The starting design is an antibody Fv that sits across several loops and a helix of an L-PSP family endoribonuclease.

Target: MANHDLDFTPDLDPDSISSDVIGFNGILVSTQIPVRADGSLELGDITVQSECTLQALKVALERAGSSMDRVMHLTIYLTDMAERAAFNEVYKRFFAKPWPVRAAVGVASLAVEGMRVEVTAMAAKG

Starting design: VH: QVQLVQSGAEVKKPGASVKVSCKASGYTFTYSAINWMRQAPGQGLEWMGWISPYLGETKYADKFQGRVTFTLDTSISTAYMELSRLRSDDTAVYYCARKLMRGSPAFDYWGQGTLVTVSS VL: DVVMTQSPLSLPVTLGQPASISCRSSQSVVLDEEFSSLHWYLQKPGQSPQLLIYKISKRASGVPDRFSGSGSGTDFTLKISRVEAEDVGVYYCMQQLQSTATFGQGTKLEIK

This is the structural model for those sequences.
Amino acid sequence: MANHDLDFTPDLDPDSISSDVIGFNGILVSTQIPVRADGSLELGDITVQSECTLQALKVALERAGSSMDRVMHLTIYLTDMAERAAFNEVYKRFFAKPWPVRAAVGVASLAVEGMRVEVTAMAAKG
Amino acid sequence: QVQLVQSGAEVKKPGASVKVSCKASGYTFTYSAINWMRQAPGQGLEWMGWISPYLGETKYADKFQGRVTFTLDTSISTAYMELSRLRSDDTAVYYCARKLMRGSPAFDYWGQGTLVTVSS
Amino acid sequence: DVVMTQSPLSLPVTLGQPASISCRSSQSVVLDEEFSSLHWYLQKPGQSPQLLIYKISKRASGVPDRFSGSGSGTDFTLKISRVEAEDVGVYYCMQQLQSTATFGQGTKLEIK
């Protein structure tokens, strides 16, 4: 079926099964992983992975006509909850008051070995 | 249809600079990084680095750090590679290639190549 | 510094026979199938390189099914089930896991 009711950022990878950002009725949804500006994965420590992931989110939202200060909800998946404090230090550099609603969740693993963080955001368009 | 079209061949003297252009068409320019490679006569491919059209971020291979500069003109979907202080061993065909975004680090479309000859 | 080592560097093959090219990385370039950074390119005589296989085993658009890729970790193989005249050229493996790309030395395939 055609997605004529949805706004989305097309993925250039013909093998992709996901969208970068999808929107409906002024709400955008995006899930980001620690991907660098060239599309490669960042598999360093939690600090560099968090920077990379939140930078990717910022870029994705801006391309879709939004911004980090319009994020309403952020779900944070961590493979090691002991690293949450380090993630939070990076997070404070990308967000400010009023803060988004947050959930931080520990998970056994993420899709790629070595990946420490993944985030899902809901943001207001515009 | 995706295309990358490069500027024509150049002949330069040692010590000069060269600027090669790479004009992209057939896709949204800001959704792919542009990678630069070169190939000296009879040799293999050598990666020089990339530039992301979004935000203008760059990565340079260590061998070229300090001699190469990547730039963009997003209004005409064009990437540029400038190599300075040319030497005879910089004689090569220079290629641009796009890198698919997100989950695909492959170079799926390449420019036709630009021969740069450095001779006295 | 990921070093990519190909073998053989020269590969003469009789038409219609199979061919196999090995690529070995100095460290792992496989994360999973979706985020694998091992790719194969073919440069035919007088042409730009073209993408042949990406993410270890996925054929690029227009690539015949006689080409296949396999491997994991640090060891990868490109196979051609039946070599045709149009397959002549130099084959390169490449990785770009950590933002920095490296190519193998190339394997020149020729018809003998």

VH meets the target's Ala37 and Asp38 loop and the helix carrying Val59 and Arg63. VL covers a hydrophobic target patch around Leu41 and pairs lysines with target Asp13 and Asp15.

Numbering is sequential along each chain. Binder residues are marked VH or VL, and unmarked numbered residues belong to the target. Every gain, loss and tie below, like every structure, is computed rather than measured.

## Step 1: VL Q98V

Q: What does VL Q98V do to the starting design?

A: Predicted affinity falls. VL Gln98 hydrogen-bonds to target Arg36, which a valine side chain cannot do. That may be the cost, though the variant cannot be placed reliably on the target.

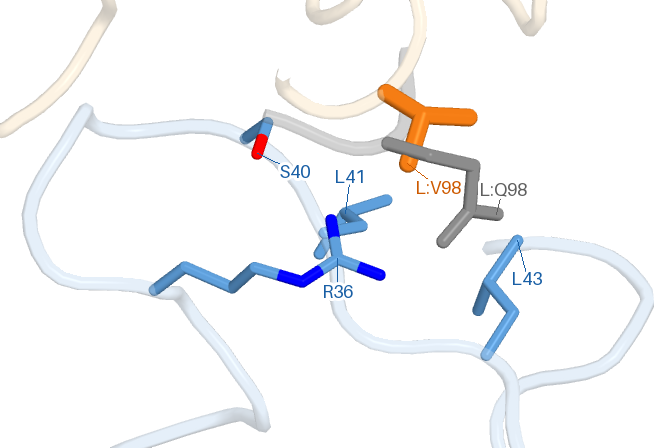
VL Q98V near Arg36 and Ser40, with the old side chain gray, the new one orange and target residues blue. Here and below, any dashes link polar atoms that lie close in one sampled model; the text goes by what most predictions agree on, which may be fewer bonds.

## Step 2: VL S99R

Q: How does the neighboring swap, VL S99R, fare?

A: It scores below the start. VL Ser99 rests against Arg36, so an arginine could bring crowding and like-charge repulsion. No dependable pose confirms this.

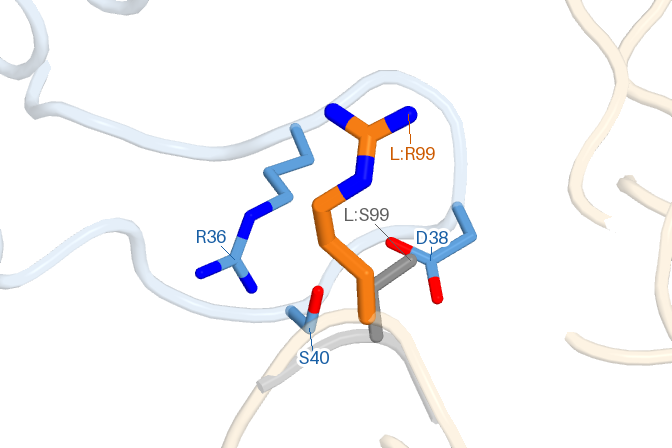
VL S99R, laid onto the earlier pose beside Arg36, Asp38 and Ser40.

## Step 3: VH R102Q

Q: What happens with VH R102Q?

A: Predicted binding is reduced. VH Arg102 forms a salt bridge with Asp20 and a hydrogen bond with Gln32. Neutral glutamine cannot keep the bridge, and its placement is too uncertain to show any compensating contact.

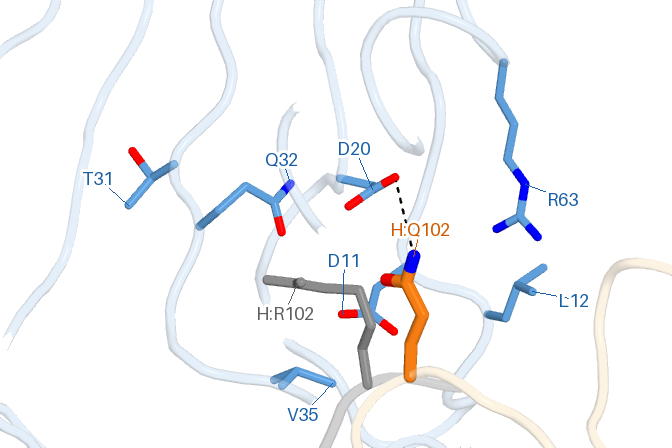
VH R102Q near Asp20 and Gln32.

## Step 4: VL D32S

Q: What is the effect of VL D32S?

A: Predicted affinity rises, making this the current lead. VL Asp32 only grazes Ala111 and Val112, and serine just brushes Val112. Removing a charge beside nonpolar surface may help. Elsewhere, VH Leu55 gains contact with Gln55, while VL Ser99 leaves Arg36.

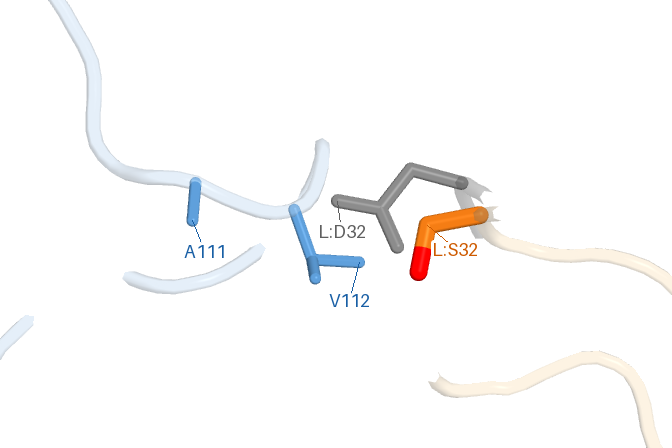
VL D32S beside Ala111 and Val112.

## Step 5: VH S52Y/VL L31I

Q: How does VH S52Y/VL L31I compare with the current lead?

A: It scores far below. VH Ser52 hydrogen-bonds to the Ala37 backbone, and VL Leu31 lies against Leu43 and Val112. Tyrosine may be too bulky, or isoleucine awkwardly branched, but the swaps are not separated and the modelled pose is unreliable.

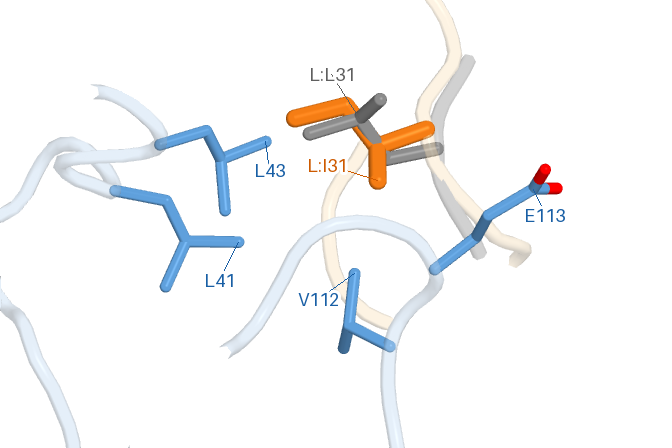
VL L31I near Leu41, Leu43 and Val112.

## Step 6: VL F35V/Q98N

Q: What comes of shortening two side chains with VL F35V/Q98N?

A: Predicted affinity falls sharply, and no trustworthy pose emerges. VL Phe35 spans Ile33, Leu41 and Val112, while VL Gln98 reaches Arg36. Either replacement may fall short of these partners.

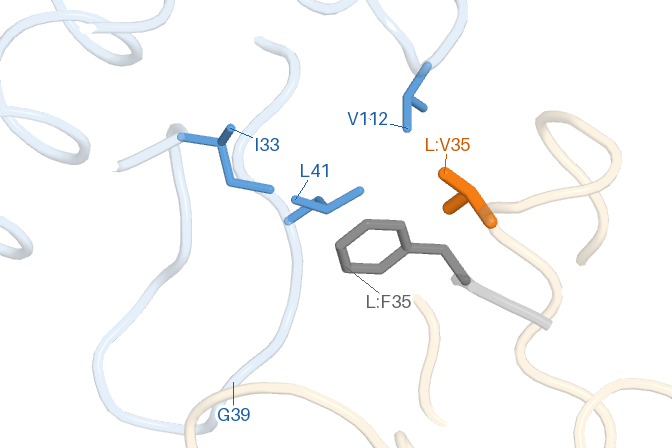
VL F35V near Ile33, Leu41 and Val112.

## Step 7: VH S52L/L55N

Q: Where does VH S52L/L55N land?

A: Predicted binding is essentially unchanged, so the current lead stays. VH Leu52 touches Ala37 and Asp38 without serine's hydrogen bond, and VH Asn55 lets go of Gln55. Asp38 exchanges a hydrogen bond from VH Trp50 for one from VL Ser99. Gains and losses plausibly cancel.

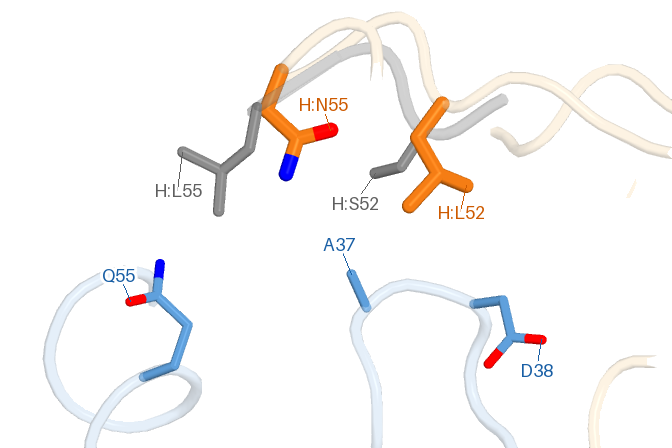
VH S52L/L55N beside Ala37, Asp38 and Gln55.

## Step 8: VH R102Y

Q: What does an aromatic ring do in VH R102Y?

A: The predicted effect is negative. Tyrosine gives up the Asp20 salt bridge to lie against Val35, Arg36, Ala37, Ala56 and Val59. Meanwhile, VH Ser52 loses Ala37 and VH Ala33 loses Asp38. Together, these losses may outweigh the new packing.

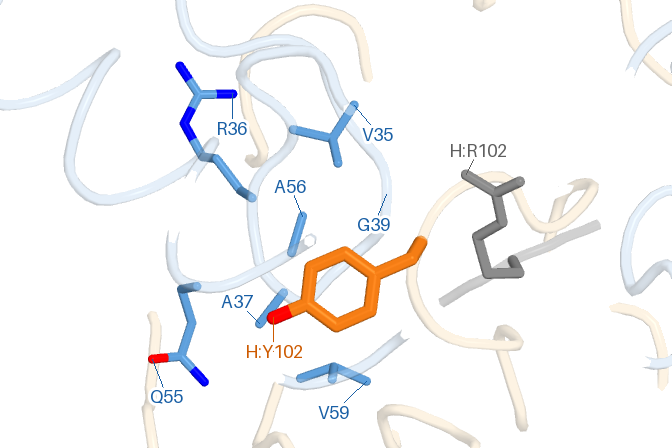
VH R102Y near Val35, Ala37 and Val59, with the old binder laid onto the new pose.

## Step 9: VH A33V

Q: How does the interface respond to VH A33V?

A: The modelled interaction gets stronger, and the swap is kept. Both side chains touch Asp38, but the larger valine may fit more snugly. VL Ser99 gains hydrogen bonds to Asp38 and Ser40, and VL Tyr54 meets Asp15, although VH Trp50 loses its hydrogen bond and VL Lys58 its salt bridge.

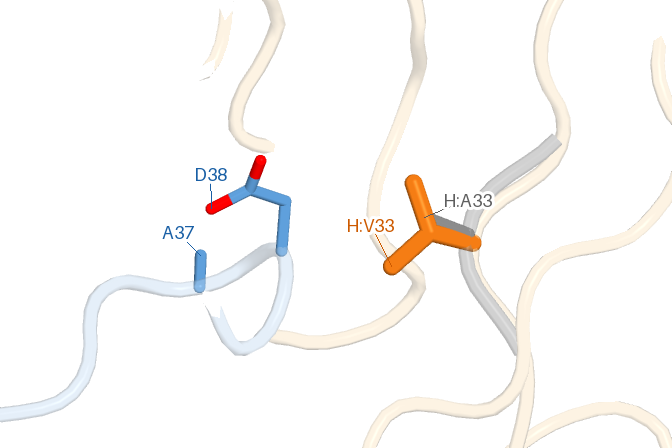
VH A33V beside Ala37 and Asp38.

## Step 10: VH Y54F/VL S99I

Q: What follows when VH Y54F/VL S99I removes two hydroxyls?

A: Predicted binding is reduced. VH Phe54 keeps Val59 but loses Gln55, and VL Ile99 trades the Asp38 and Ser40 hydrogen bonds for contact with Arg36. VH Ser52 also parts from Ala37. Lost polar contacts are a plausible cause, with neither swap isolated.

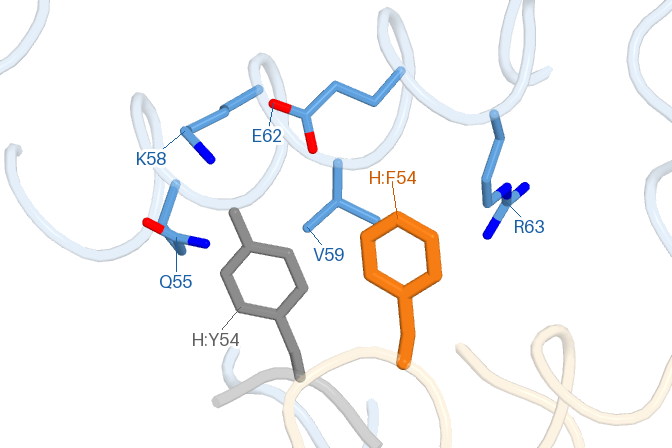
VH Y54F near Gln55, Val59 and Glu62.

## Step 11: VH Y31D/S52V

Q: How does VH Y31D/S52V perform?

A: It scores above the current lead and replaces it. VH Asp31 keeps tyrosine's contact with Leu12 and turns simple packing against Arg63 into a salt bridge. VH Val52 still touches Ala37, without serine's hydrogen bond. Charge pairing is an appealing explanation, but either swap could contribute.

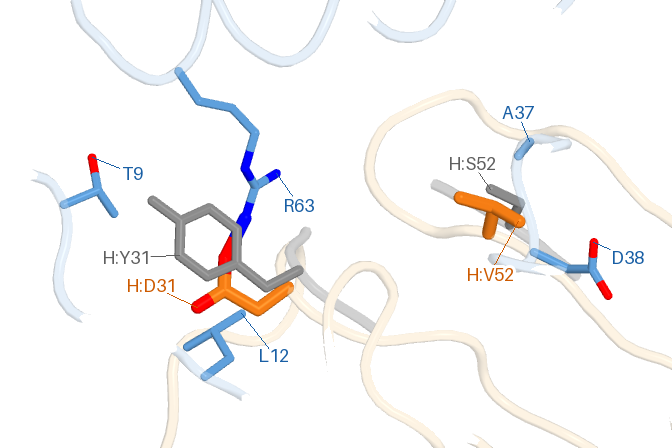
VH Y31D/S52V near Leu12, Ala37 and Arg63.

## Step 12: VH P53V/R102Y

Q: What does VH P53V/R102Y do in this setting?

A: Predicted affinity rises, and both swaps carry forward. VH Tyr102 trades the Asp20 bridge for the surface it reaches in step 8, now adding a backbone-to-backbone hydrogen bond with Ala37. VH Met101 gains Val59, while VH Lys99 loses its Asp38 salt bridge.

Neither proline nor valine at VH 53 makes steady target contact. That swap, or those kept since step 8, may help accommodate the tyrosine.

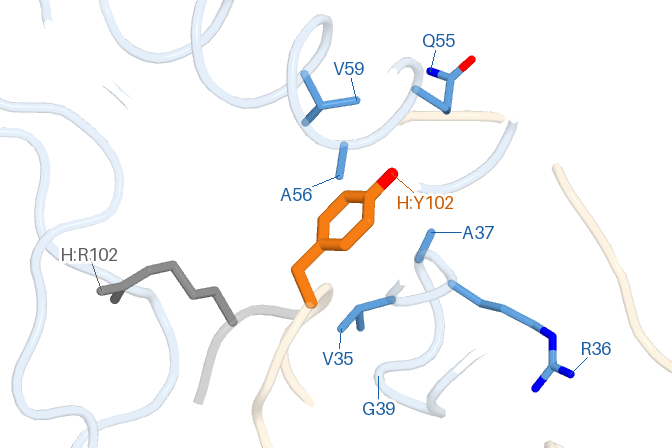
VH R102Y among Val35, Arg36, Ala37, Ala56 and Val59.

## Step 13: VH Y102F/VL F35M

Q: What is the result of VH Y102F/VL F35M?

A: The modelled interaction gets weaker. VH Phe102 retains tyrosine's contacts, whereas VL Met35 holds only Leu41, losing Ile33, Val35 and Val112. This suggests the flat VL ring covers that patch better, though the missing VH hydroxyl could also matter.

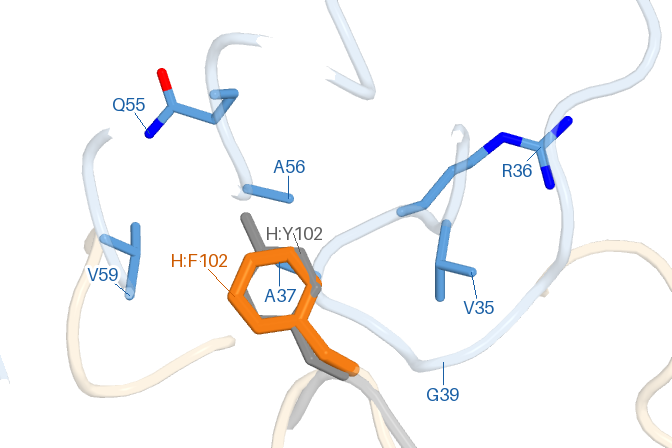
VH Y102F near Val35, Ala37 and Val59.

## Step 14: VH Y102G

Q: What if VH Y102G removes the side chain?

A: Predicted affinity falls. Glycine merely skims Asp13, and tyrosine's packing and backbone hydrogen bond disappear. The ring probably helps seat this binder loop between the target's loop and helix.

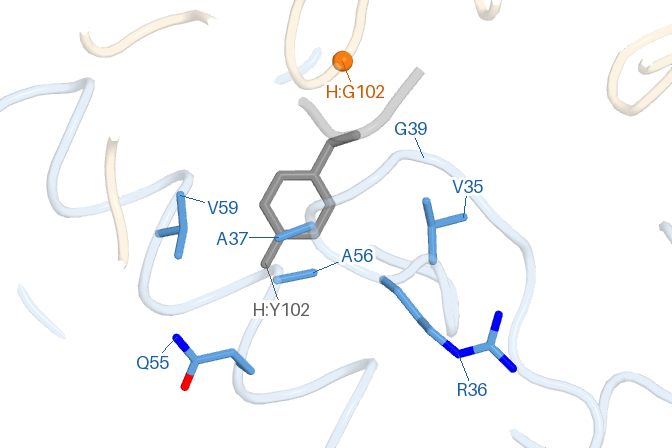
VH Y102G near Val35, Ala37 and Ala56.

## Step 15: VH Y54R/VL S99G

Q: How does VH Y54R/VL S99G fare?

A: The predicted effect is roughly neutral, and neither swap is kept. VH Arg54 retains Val59 but loses the Glu62 hydrogen bond, and VL Gly99 no longer bonds to Asp38 or Ser40. The contacts do not explain why this costs so little.

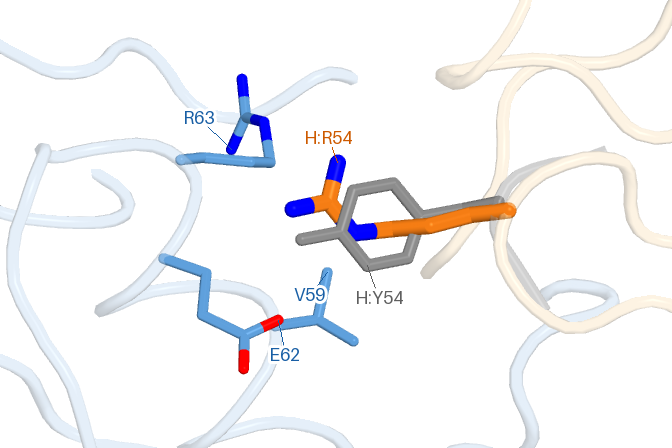
VH Y54R beside Val59, Glu62 and Arg63.

## Step 16: VH M101Y/Y102V

Q: What happens when VH M101Y/Y102V shifts the tyrosine by one position?

A: Predicted binding is greatly reduced. VH Tyr101 meets Ala37 and Asp38 in place of methionine's partners, Leu12 and Val59, while VH Val102 has no lasting contact. A neighboring ring apparently cannot stand in for VH Tyr102, though losing methionine may add to the cost.

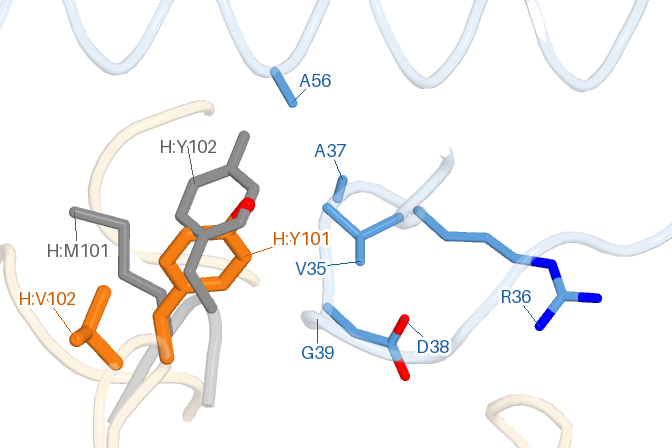
VH M101Y/Y102V near Val35, Ala37 and Asp38, with the old binder laid onto the new pose.

## Step 17: VH S104V/VL S99W

Q: Where does VH S104V/VL S99W rank?

A: It scores below the current lead. VH 104 stays at the fringe near Asp13, while VL Trp99 leans on Arg36 without serine's hydrogen bonds. VH Asp31 and VH Leu100 both lose Leu12, so added bulk may disturb the wider fit.

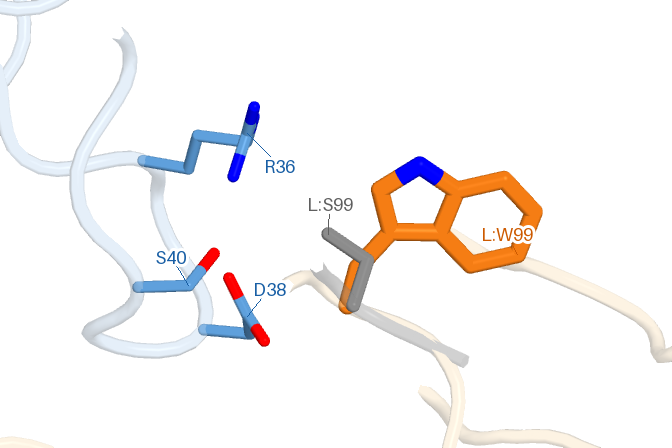
VL S99W beside Arg36, Asp38 and Ser40.

## What the predictions favor

The best design comes from step 12, with predicted binding far above the start. It carries VH Y31D/A33V/S52V/P53V/R102Y and VL D32S, and its interface is modelled with confidence.

Final design: VH: QVQLVQSGAEVKKPGASVKVSCKASGYTFTDSVINWMRQAPGQGLEWMGWIVVYLGETKYADKFQGRVTFTLDTSISTAYMELSRLRSDDTAVYYCARKLMYGSPAFDYWGQGTLVTVSS VL: DVVMTQSPLSLPVTLGQPASISCRSSQSVVLSEEFSSLHWYLQKPGQSPQLLIYKISKRASGVPDRFSGSGSGTDFTLKISRVEAEDVGVYYCMQQLQSTATFGQGTKLEIK

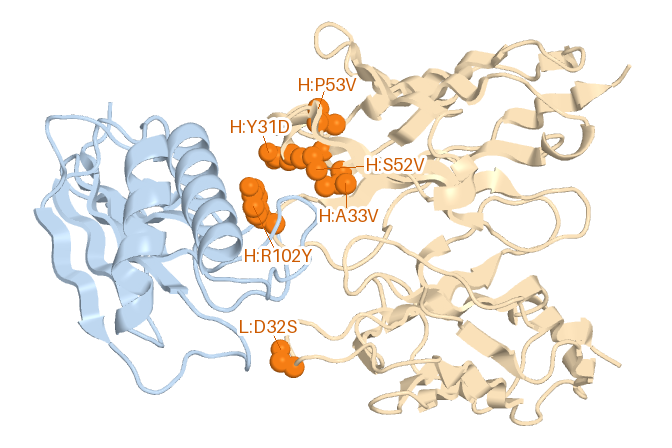
The final complex, with the target pale blue, the binder pale orange and side chains that differ from the start as orange spheres.

The predictions favor two aromatic anchors: VL Phe35 on the patch around Ile33 and Leu41, and VH Tyr102 between the Ala37 loop and the Val59 helix. The latter depends on context, since arginine scores above tyrosine there in an earlier lead. Valine suits VH 33 beside Asp38, and neutral serine suits VL 32 near Val112. An acid at VH 31 facing Arg63 is favored together with a compact valine at VH 52.

Polar contacts complete the modelled interface: VL Gln98 to Arg36, VL Ser99 to Asp38 and Ser40, and VL Lys55 and VL Lys58 to Asp13 and Asp15. The predictions argue against small residues at VH 102, shortening VL 98, removing the VL 35 ring, bulk at VL 99 and tyrosine at VH 52, although several of these warnings rest on paired swaps.